# Editing a helical minibinder against a DUF3052 protein

A phenylalanine on a loop near the target's N terminus offers a binder a broad, oily ring to gather around. It belongs to a DUF3052 domain-containing protein from Corynebacterium, and shares the site with a tryptophan set among acidic residues. Our starting binder has 80 residues and three helices. Every structure and binding effect described here is computed rather than measured.

Target sequence: MSTSGEERGRFDAKKCTVDVKILCMTSTTSSEGTQRVTGFAAKLGIEEGQIALELGWDEDCDSTISESIEDVLGEDFLEEETDELCDLVLLWWRAEDGDLVDGLVDATRPLGDSGRIWLLTPGAGKPGNLEPGEISESAQLAGLVQTKAERLGEWQGSCLVARGYTKKP

Starting binder: NEEEEEEIIEDVEEFMEQTLREALEMGMSADQIREAYRMIREKVIEQLKEDLGITDKKFIKRVYQMMRRTLREILKELEQ

This is the structural model for those sequences.
Amino acid sequence: MSTSGEERGRFDAKKCTVDVKILCMTSTTSSEGTQRVTGFAAKLGIEEGQIALELGWDEDCDSTISESIEDVLGEDFLEEETDELCDLVLLWWRAEDGDLVDGLVDATRPLGDSGRIWLLTPGAGKPGNLEPGEISESAQLAGLVQTKAERLGEWQGSCLVARGYTKKP
Amino acid sequence: NEEEEEEIIEDVEEFMEQTLREALEMGMSADQIREAYRMIREKVIEQLKEDLGITDKKFIKRVYQMMRRTLREILKELEQ
Repeated sequence: MSTSGEERGRFDAKKCTVDVKILCMTSTTSSEGTQRVTGFAAKLGIEEGQIALELGWDEDCDSTISESIEDVLGEDFLEEETDELCDLVLLWWRAEDGDLVDGLVDATRPLGDSGRIWLLTPGAGKPGNLEPGEISESAQLAGLVQTKAERLGEWQGSCLVARGYTKKP
Repeated sequence: NEEEEEEIIEDVEEFMEQTLREALEMGMSADQIREAYRMIREKVIEQLKEDLGITDKKFIKRVYQMMRRTLREILKELEQ
């Protein structure tokens, strides 16, 4: 039976309640968890004040990557309907999402002159993985060049910039 | 339907904000607030799927995005 259009009842907050007082009293401060999360932002070259857009999100995404990015940015990712030009476009993509060239062309549209795309794809052996050759070939067809690759937990990151991109002298 | 979805989102948003704000007012660190957020997020998604029977990925994404935005708003207050 597919999902019904009938009323399913309402959210019951009591079932999700966490005793914050107990968490505060029993929680030991741990820098180890924070260091693990901030490691993603460092790998992606995130700097405070950068303007970022997240595209292609789905349930399979690793939310800790997005959280670590926003922690360093100091700002939220923009809404997908934004007109703002971005320093960073974070693009989540799986093989089943379609033609990667089309996805990259779409991701380039909100990209500022000095911006970059971080393409996040499932890691080797995971459903939806794309081979490195396919990524580099698709980037070239979209007018982009891969400058870096990073492992991000069970995801892979490919940093892509516009072909002909040059930093200011 | 859209009305039911919006009611669920509003209820989750109110709950998430109230819970995380309580944590903020108790003086919890950003790390502690993130841990509370992740625990609550897991419980929320479990209820949506198990009790409310929701499997629509687009709706789940909306709930995820709203919860993450709520966390950021609370954490921004910690910085101020």

The binder's D11, V12 and F15 on helix 1, along with V44 and Q47 on helix 2, surround that ring, the target's F11. Binder methionines cover the target's V20, L23 and C24. On helix 3, K61 and Y64 lie against the target's W57, while arginines and lysines from helices 2 and 3 pair with its acids.

## Step 1: F15->H

With F15->H on helix 1, predicted binding is about unchanged. The phenylalanine rests against the target's F11, A13, C16 and T17. The smaller, more polar histidine leaves F11 but hydrogen-bonds to the C16 backbone, plausibly an even trade. The starting design remains the running best.

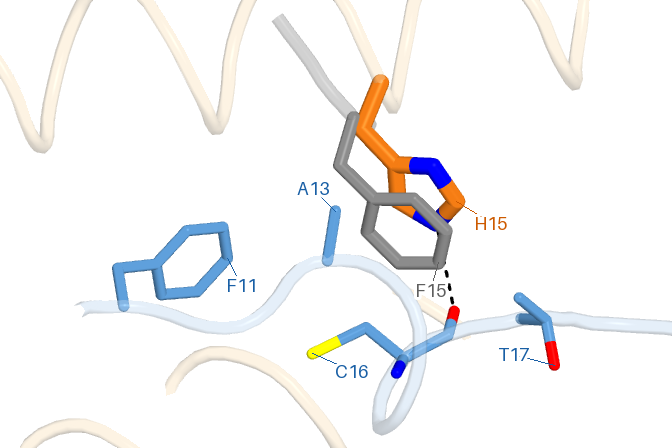
F15->H, with the old side chain in gray, the new one in orange and the target's F11, A13, C16 and T17 in blue. Dashes in these pictures mark polar contacts in a single prediction; the text goes by what most predictions agree on, which may be fewer bonds.

## Step 2: D31->Q, R34->Y and Q47->L

Making D31->Q, R34->Y and Q47->L on helix 2 gives a poorer predicted binder. The original residues provide, respectively, a hydrogen bond to the target's T34, a salt bridge to D71 and a hydrogen bond to the D12 backbone. Losing these could matter, but the variant cannot be placed reliably on the target, so its contacts are unknown. It is dropped.

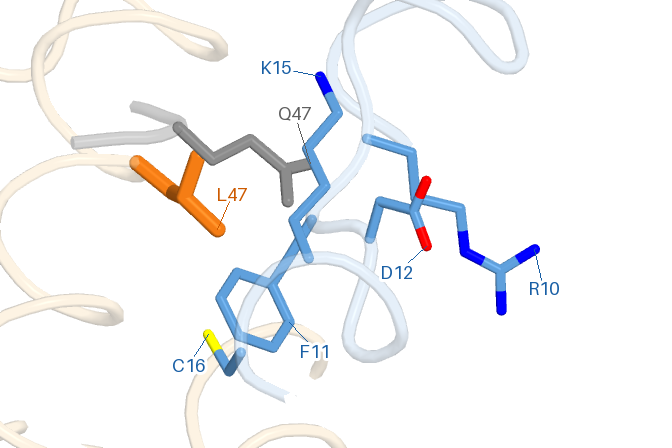
Q47->L beside the target's F11, D12 and K15.

## Step 3: K43->Y, G53->H and R72->M

Together, K43->Y, G53->H and R72->M are predicted to impair binding. Beforehand, K43 on helix 2 touches the target's C16 and V18, loop residue G53 has no lasting partner, and R72 on helix 3 pairs with the target's D76. Methionine cannot supply that charge, though the variant's binding geometry is too uncertain to reveal a cause. None is kept.

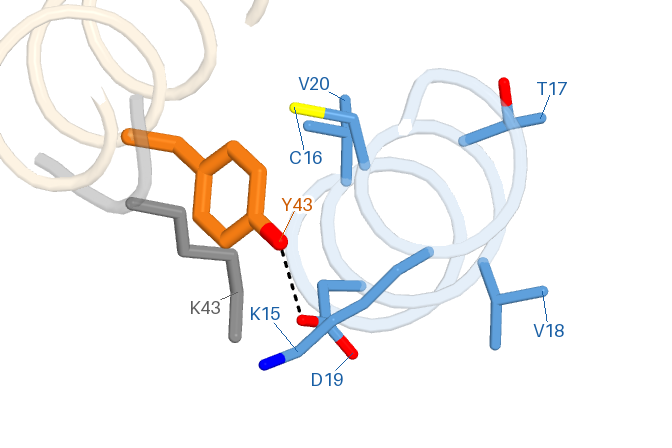
K43->Y near the target's C16, T17 and V18.

## Step 4: E4->R, I45->P and K49->R

The predicted effect of E4->R, I45->P and K49->R is positive. On helix 1, E4 only grazes the target's E6, E7 and R8, whereas arginine hydrogen-bonds to the G9 backbone and may better suit the nearby glutamates. On helix 2, R49 preserves the salt bridge to the target's E59, and P45 brushes that residue where isoleucine made no steady contact.

Proline usually strains a helix, so this result is no general endorsement of it, and no single substitution can claim the gain. All three enter the running best.

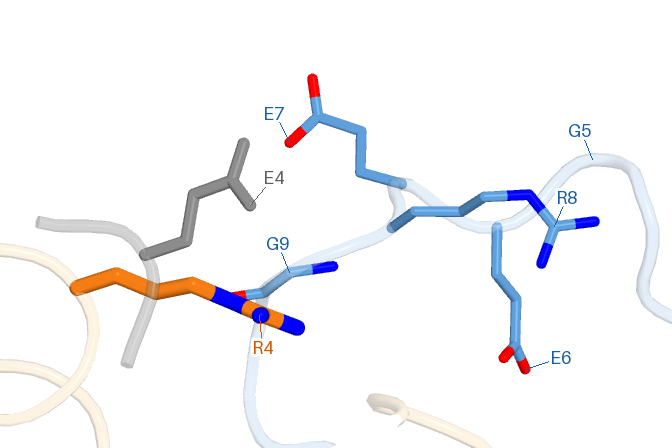
E4->R alongside the target's E6, E7, R8 and G9.

## Step 5: Q47->F

Q47->F on helix 2 ranks about level with the running best. The ring keeps glutamine's contact with the target's F11 and D12 and extends to K15 and C16, but forfeits the hydrogen bond to the D12 backbone. Broader packing may simply offset the lost bond. Glutamine stays.

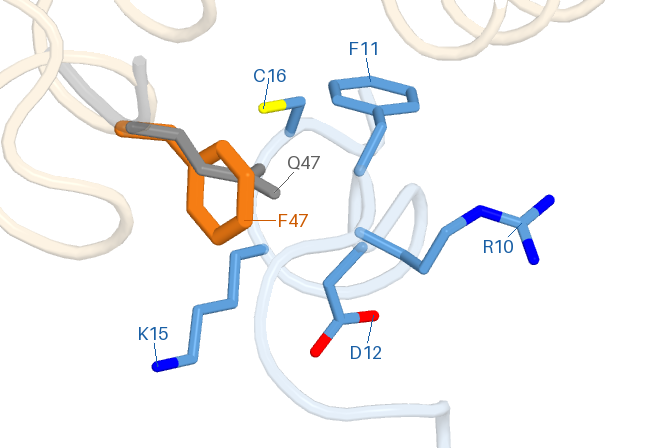
Q47->F among the target's F11, D12, K15 and C16.

## Step 6: K43->Y, P45->H and Q47->N

Combining K43->Y, P45->H and Q47->N on helix 2 is predicted to diminish binding sharply. Y43 hydrogen-bonds to the target's backbone at D12, where lysine reached T17. H45 settles against the target's E59, and the shorter N47 holds F11 but releases D12. Elsewhere, the binder's E22 and M26 come away from the target's V20, suggesting that the disturbance spreads to helix 1. The set is discarded.

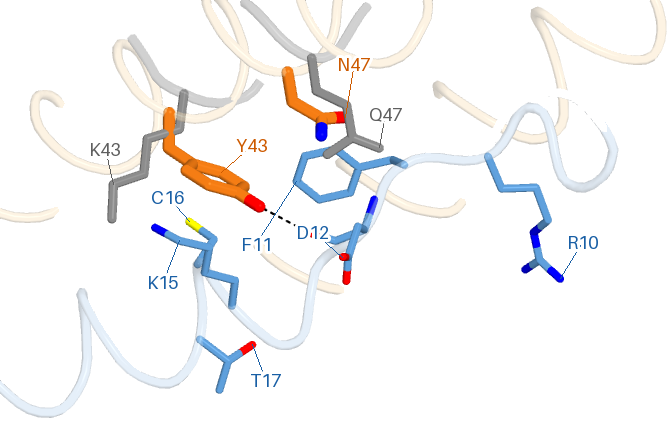
K43->Y and Q47->N with the target's F11, D12, K15, C16 and T17.

## Step 7: F15->H

Applied to the current running best, F15->H again has a neutral predicted effect. Histidine bonds to the target's C16 backbone as before, this time retaining F11 and giving up T17. Either ring appears acceptable here, and phenylalanine remains.

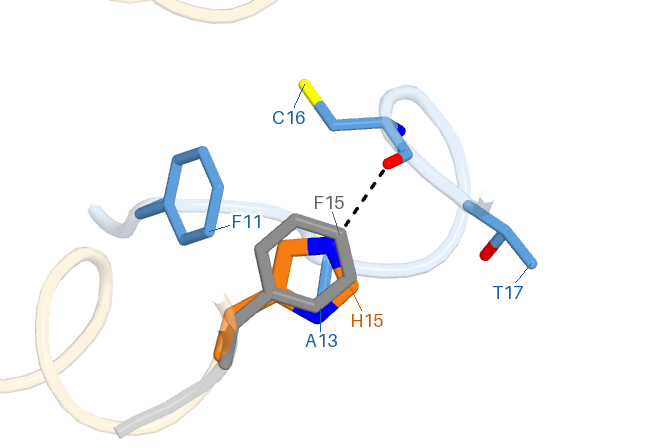
F15->H next to the target's F11, A13, C16 and T17.

## Step 8: E22->R

Reversing a charge on helix 1 with E22->R leaves predicted binding much the same. Both side chains lean on the target's V20. Valine is nonpolar, so the contact probably depends on their carbon stems more than their charged tips. The substitution is not adopted.

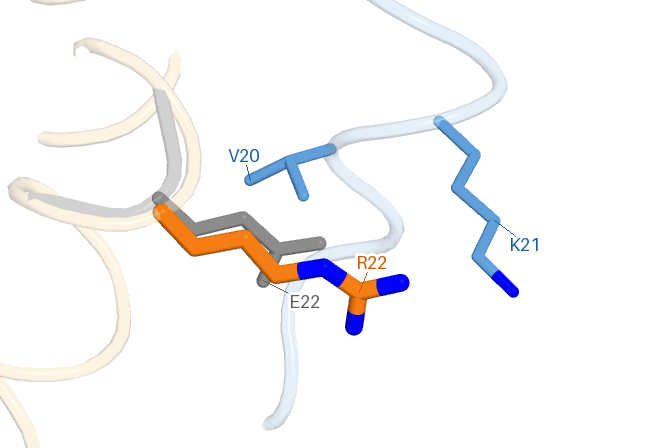
E22->R by the target's V20 and K21.

## Step 9: I60->L

I60->L on helix 3 is predicted to improve binding. Both isomers sit against the target's W57 and E59, so their partners alone do not explain the gain. Leucine branches farther from the backbone and generally suits helices better, which may help this one settle. Consistent with that, the binder's neighboring K61 gains packing against the target's E54. L60 joins the running best.

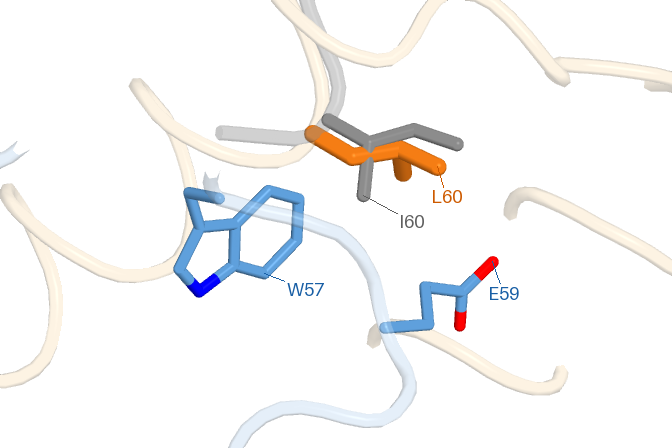
I60->L beside the target's W57 and E59.

## Step 10: R69->E

The design with R69->E on helix 3 ranks lower. Arginine lies against the target's D76, and glutamate puts a negative charge next to that acid. Repulsion, lost attraction or both could account for the drop. R69 is retained.

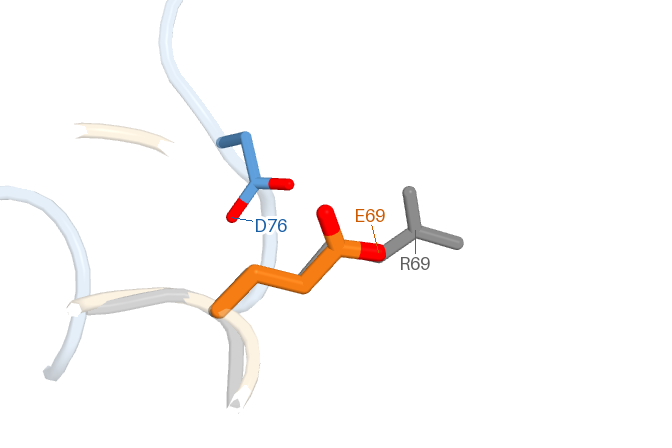
R69->E opposite the target's D76.

## Step 11: Q32->Y, D51->Q and R72->S

Q32->Y, D51->Q and R72->S yield a much poorer predicted binder. On helix 2, Y32 touches the target's C24 and S27 but lacks glutamine's bond to the C24 backbone, and Q51 replaces a salt bridge to the target's K15 with a hydrogen bond. On helix 3, the short S72 loses arginine's salt bridges to the target's E70 and D76. Lost charge pairing is a likely contributor, though the effects cannot be separated. The running best stands.

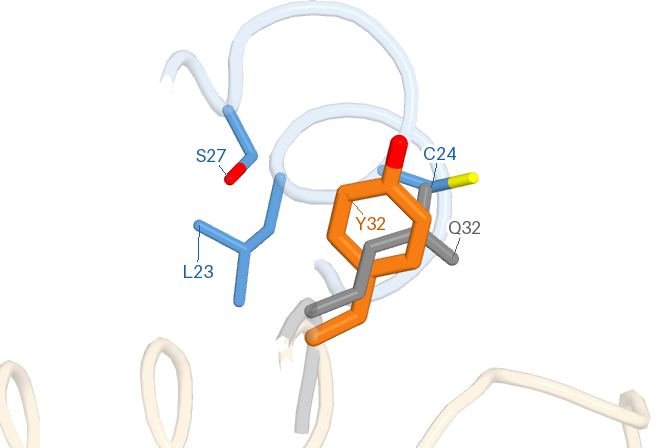
Q32->Y near the target's L23, C24 and S27.

## Step 12: R69->N

For R69->N, the predicted effect is negative. The short, neutral asparagine hardly reaches the target's D76, which arginine contacts readily. Since this variant adds no negative charge, repulsion alone cannot explain both results at this position. Arginine's reach or charge seems useful in itself, and it stays.

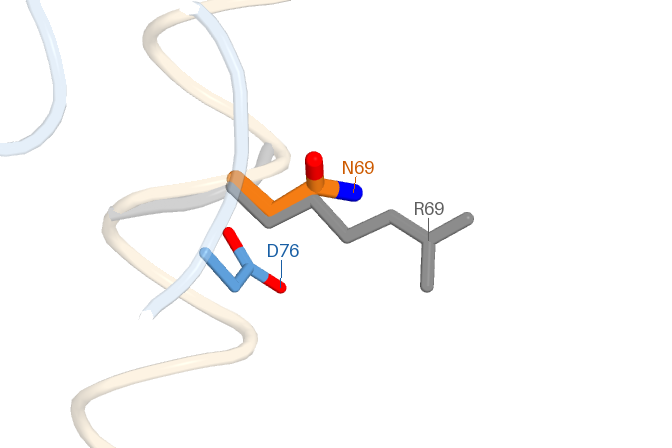
R69->N with the target's D76.

## Step 13: R4->N, R49->W and R68->K

With R4->N, R49->W and R68->K, the design ranks far lower. In the running best, R4 now only skims the target's G9, R49 pairs with E59, and R68 on helix 3 bridges E54 and E70. The substitutions remove two positive charges and exchange R68's broad, forked tip for a compact amine. That may suit the acidic surface poorly, but no dependable model of the complex emerges to check it. All three arginines remain.

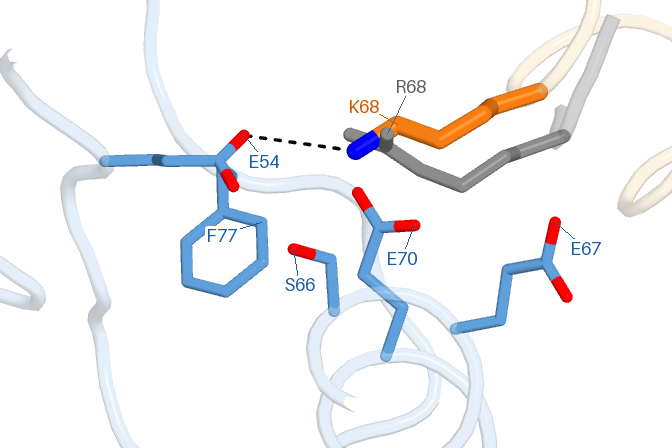
R68->K amid the target's E54, S66, E67 and E70.

## Step 14: A23->I, R41->N and K61->Y

A23->I, R41->N and K61->Y, one on each helix, make little net difference to predicted binding. Position 23 shifts from the target's V20 to L23. N41 loses the salt bridge to the target's E67, and Y61 loses the one to E80 while still engaging E54 and W57. New packing of the binder's A36 against the target's V18 and L23 may compensate. The set is not carried forward.

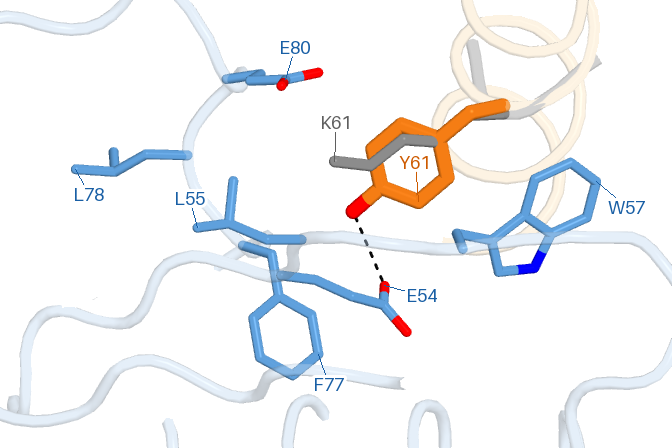
K61->Y beside the target's E54, W57 and E80.

## Step 15: Y37->H

Y37->H on helix 2 is predicted to boost binding. Tyrosine lies against the target's E67 and hydrogen-bonds to it, whereas histidine scarcely meets it, so the local contacts do not explain the result. The smaller ring may let other residues settle: the binder's I40 now reaches the target's V18, and Q65 reaches D76, although A23 leaves V20. H37 is kept.

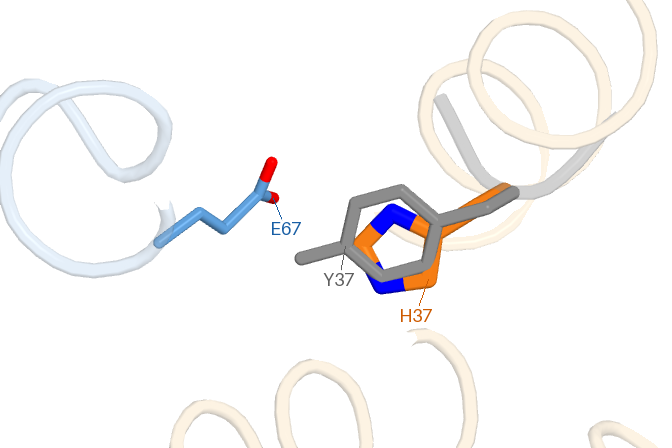
Y37->H near the target's E67.

## The final design: E4->R, Y37->H, I45->P, K49->R and I60->L

The overall best carries these five substitutions. It is a far better predicted binder than the start, and its interface is modelled with confidence.

Final binder: NEEREEEIIEDVEEFMEQTLREALEMGMSADQIREAHRMIREKVPEQLREDLGITDKKFLKRVYQMMRRTLREILKELEQ

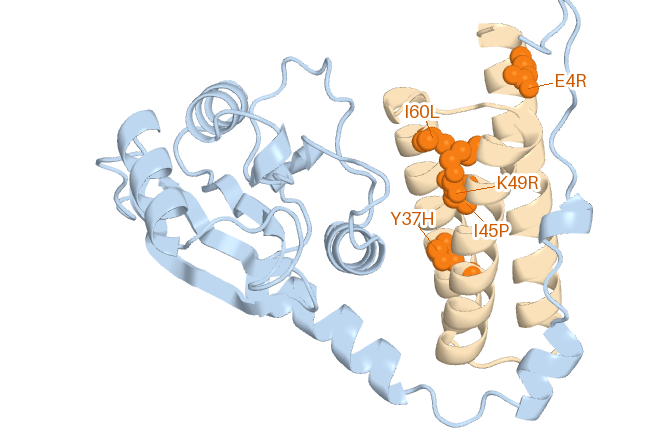
The final complex, with the target in pale blue, the binder in pale orange and side chains that differ from the start as orange spheres.

## What this target wants from a binder

The predictions favor nonpolar cover for the target's F11 and its C16 to C24 stretch, supplied by the binder's V12, F15, M26, M28, M39, I40 and V44. There is some latitude in this region: histidine at binder position 15, arginine at 22 and phenylalanine at 47 are each tolerated. Beside the target's W57, leucine is preferred to isoleucine at binder position 60, and near its E67, histidine is preferred to tyrosine at 37.

Across the acidic surface, the predictions favor long, positive side chains. The clearest case is the binder's R69 facing the target's D76, where both an acid and a short amide are best avoided. The binder's R49, R68 and R72 also form salt bridges, though the evidence for their importance comes from grouped substitutions, and R41 and K61 can be replaced within one group at no clear cost. With the same caveat about grouping, the predictions argue against removing the charge at binder position 72 or placing tyrosine at 43.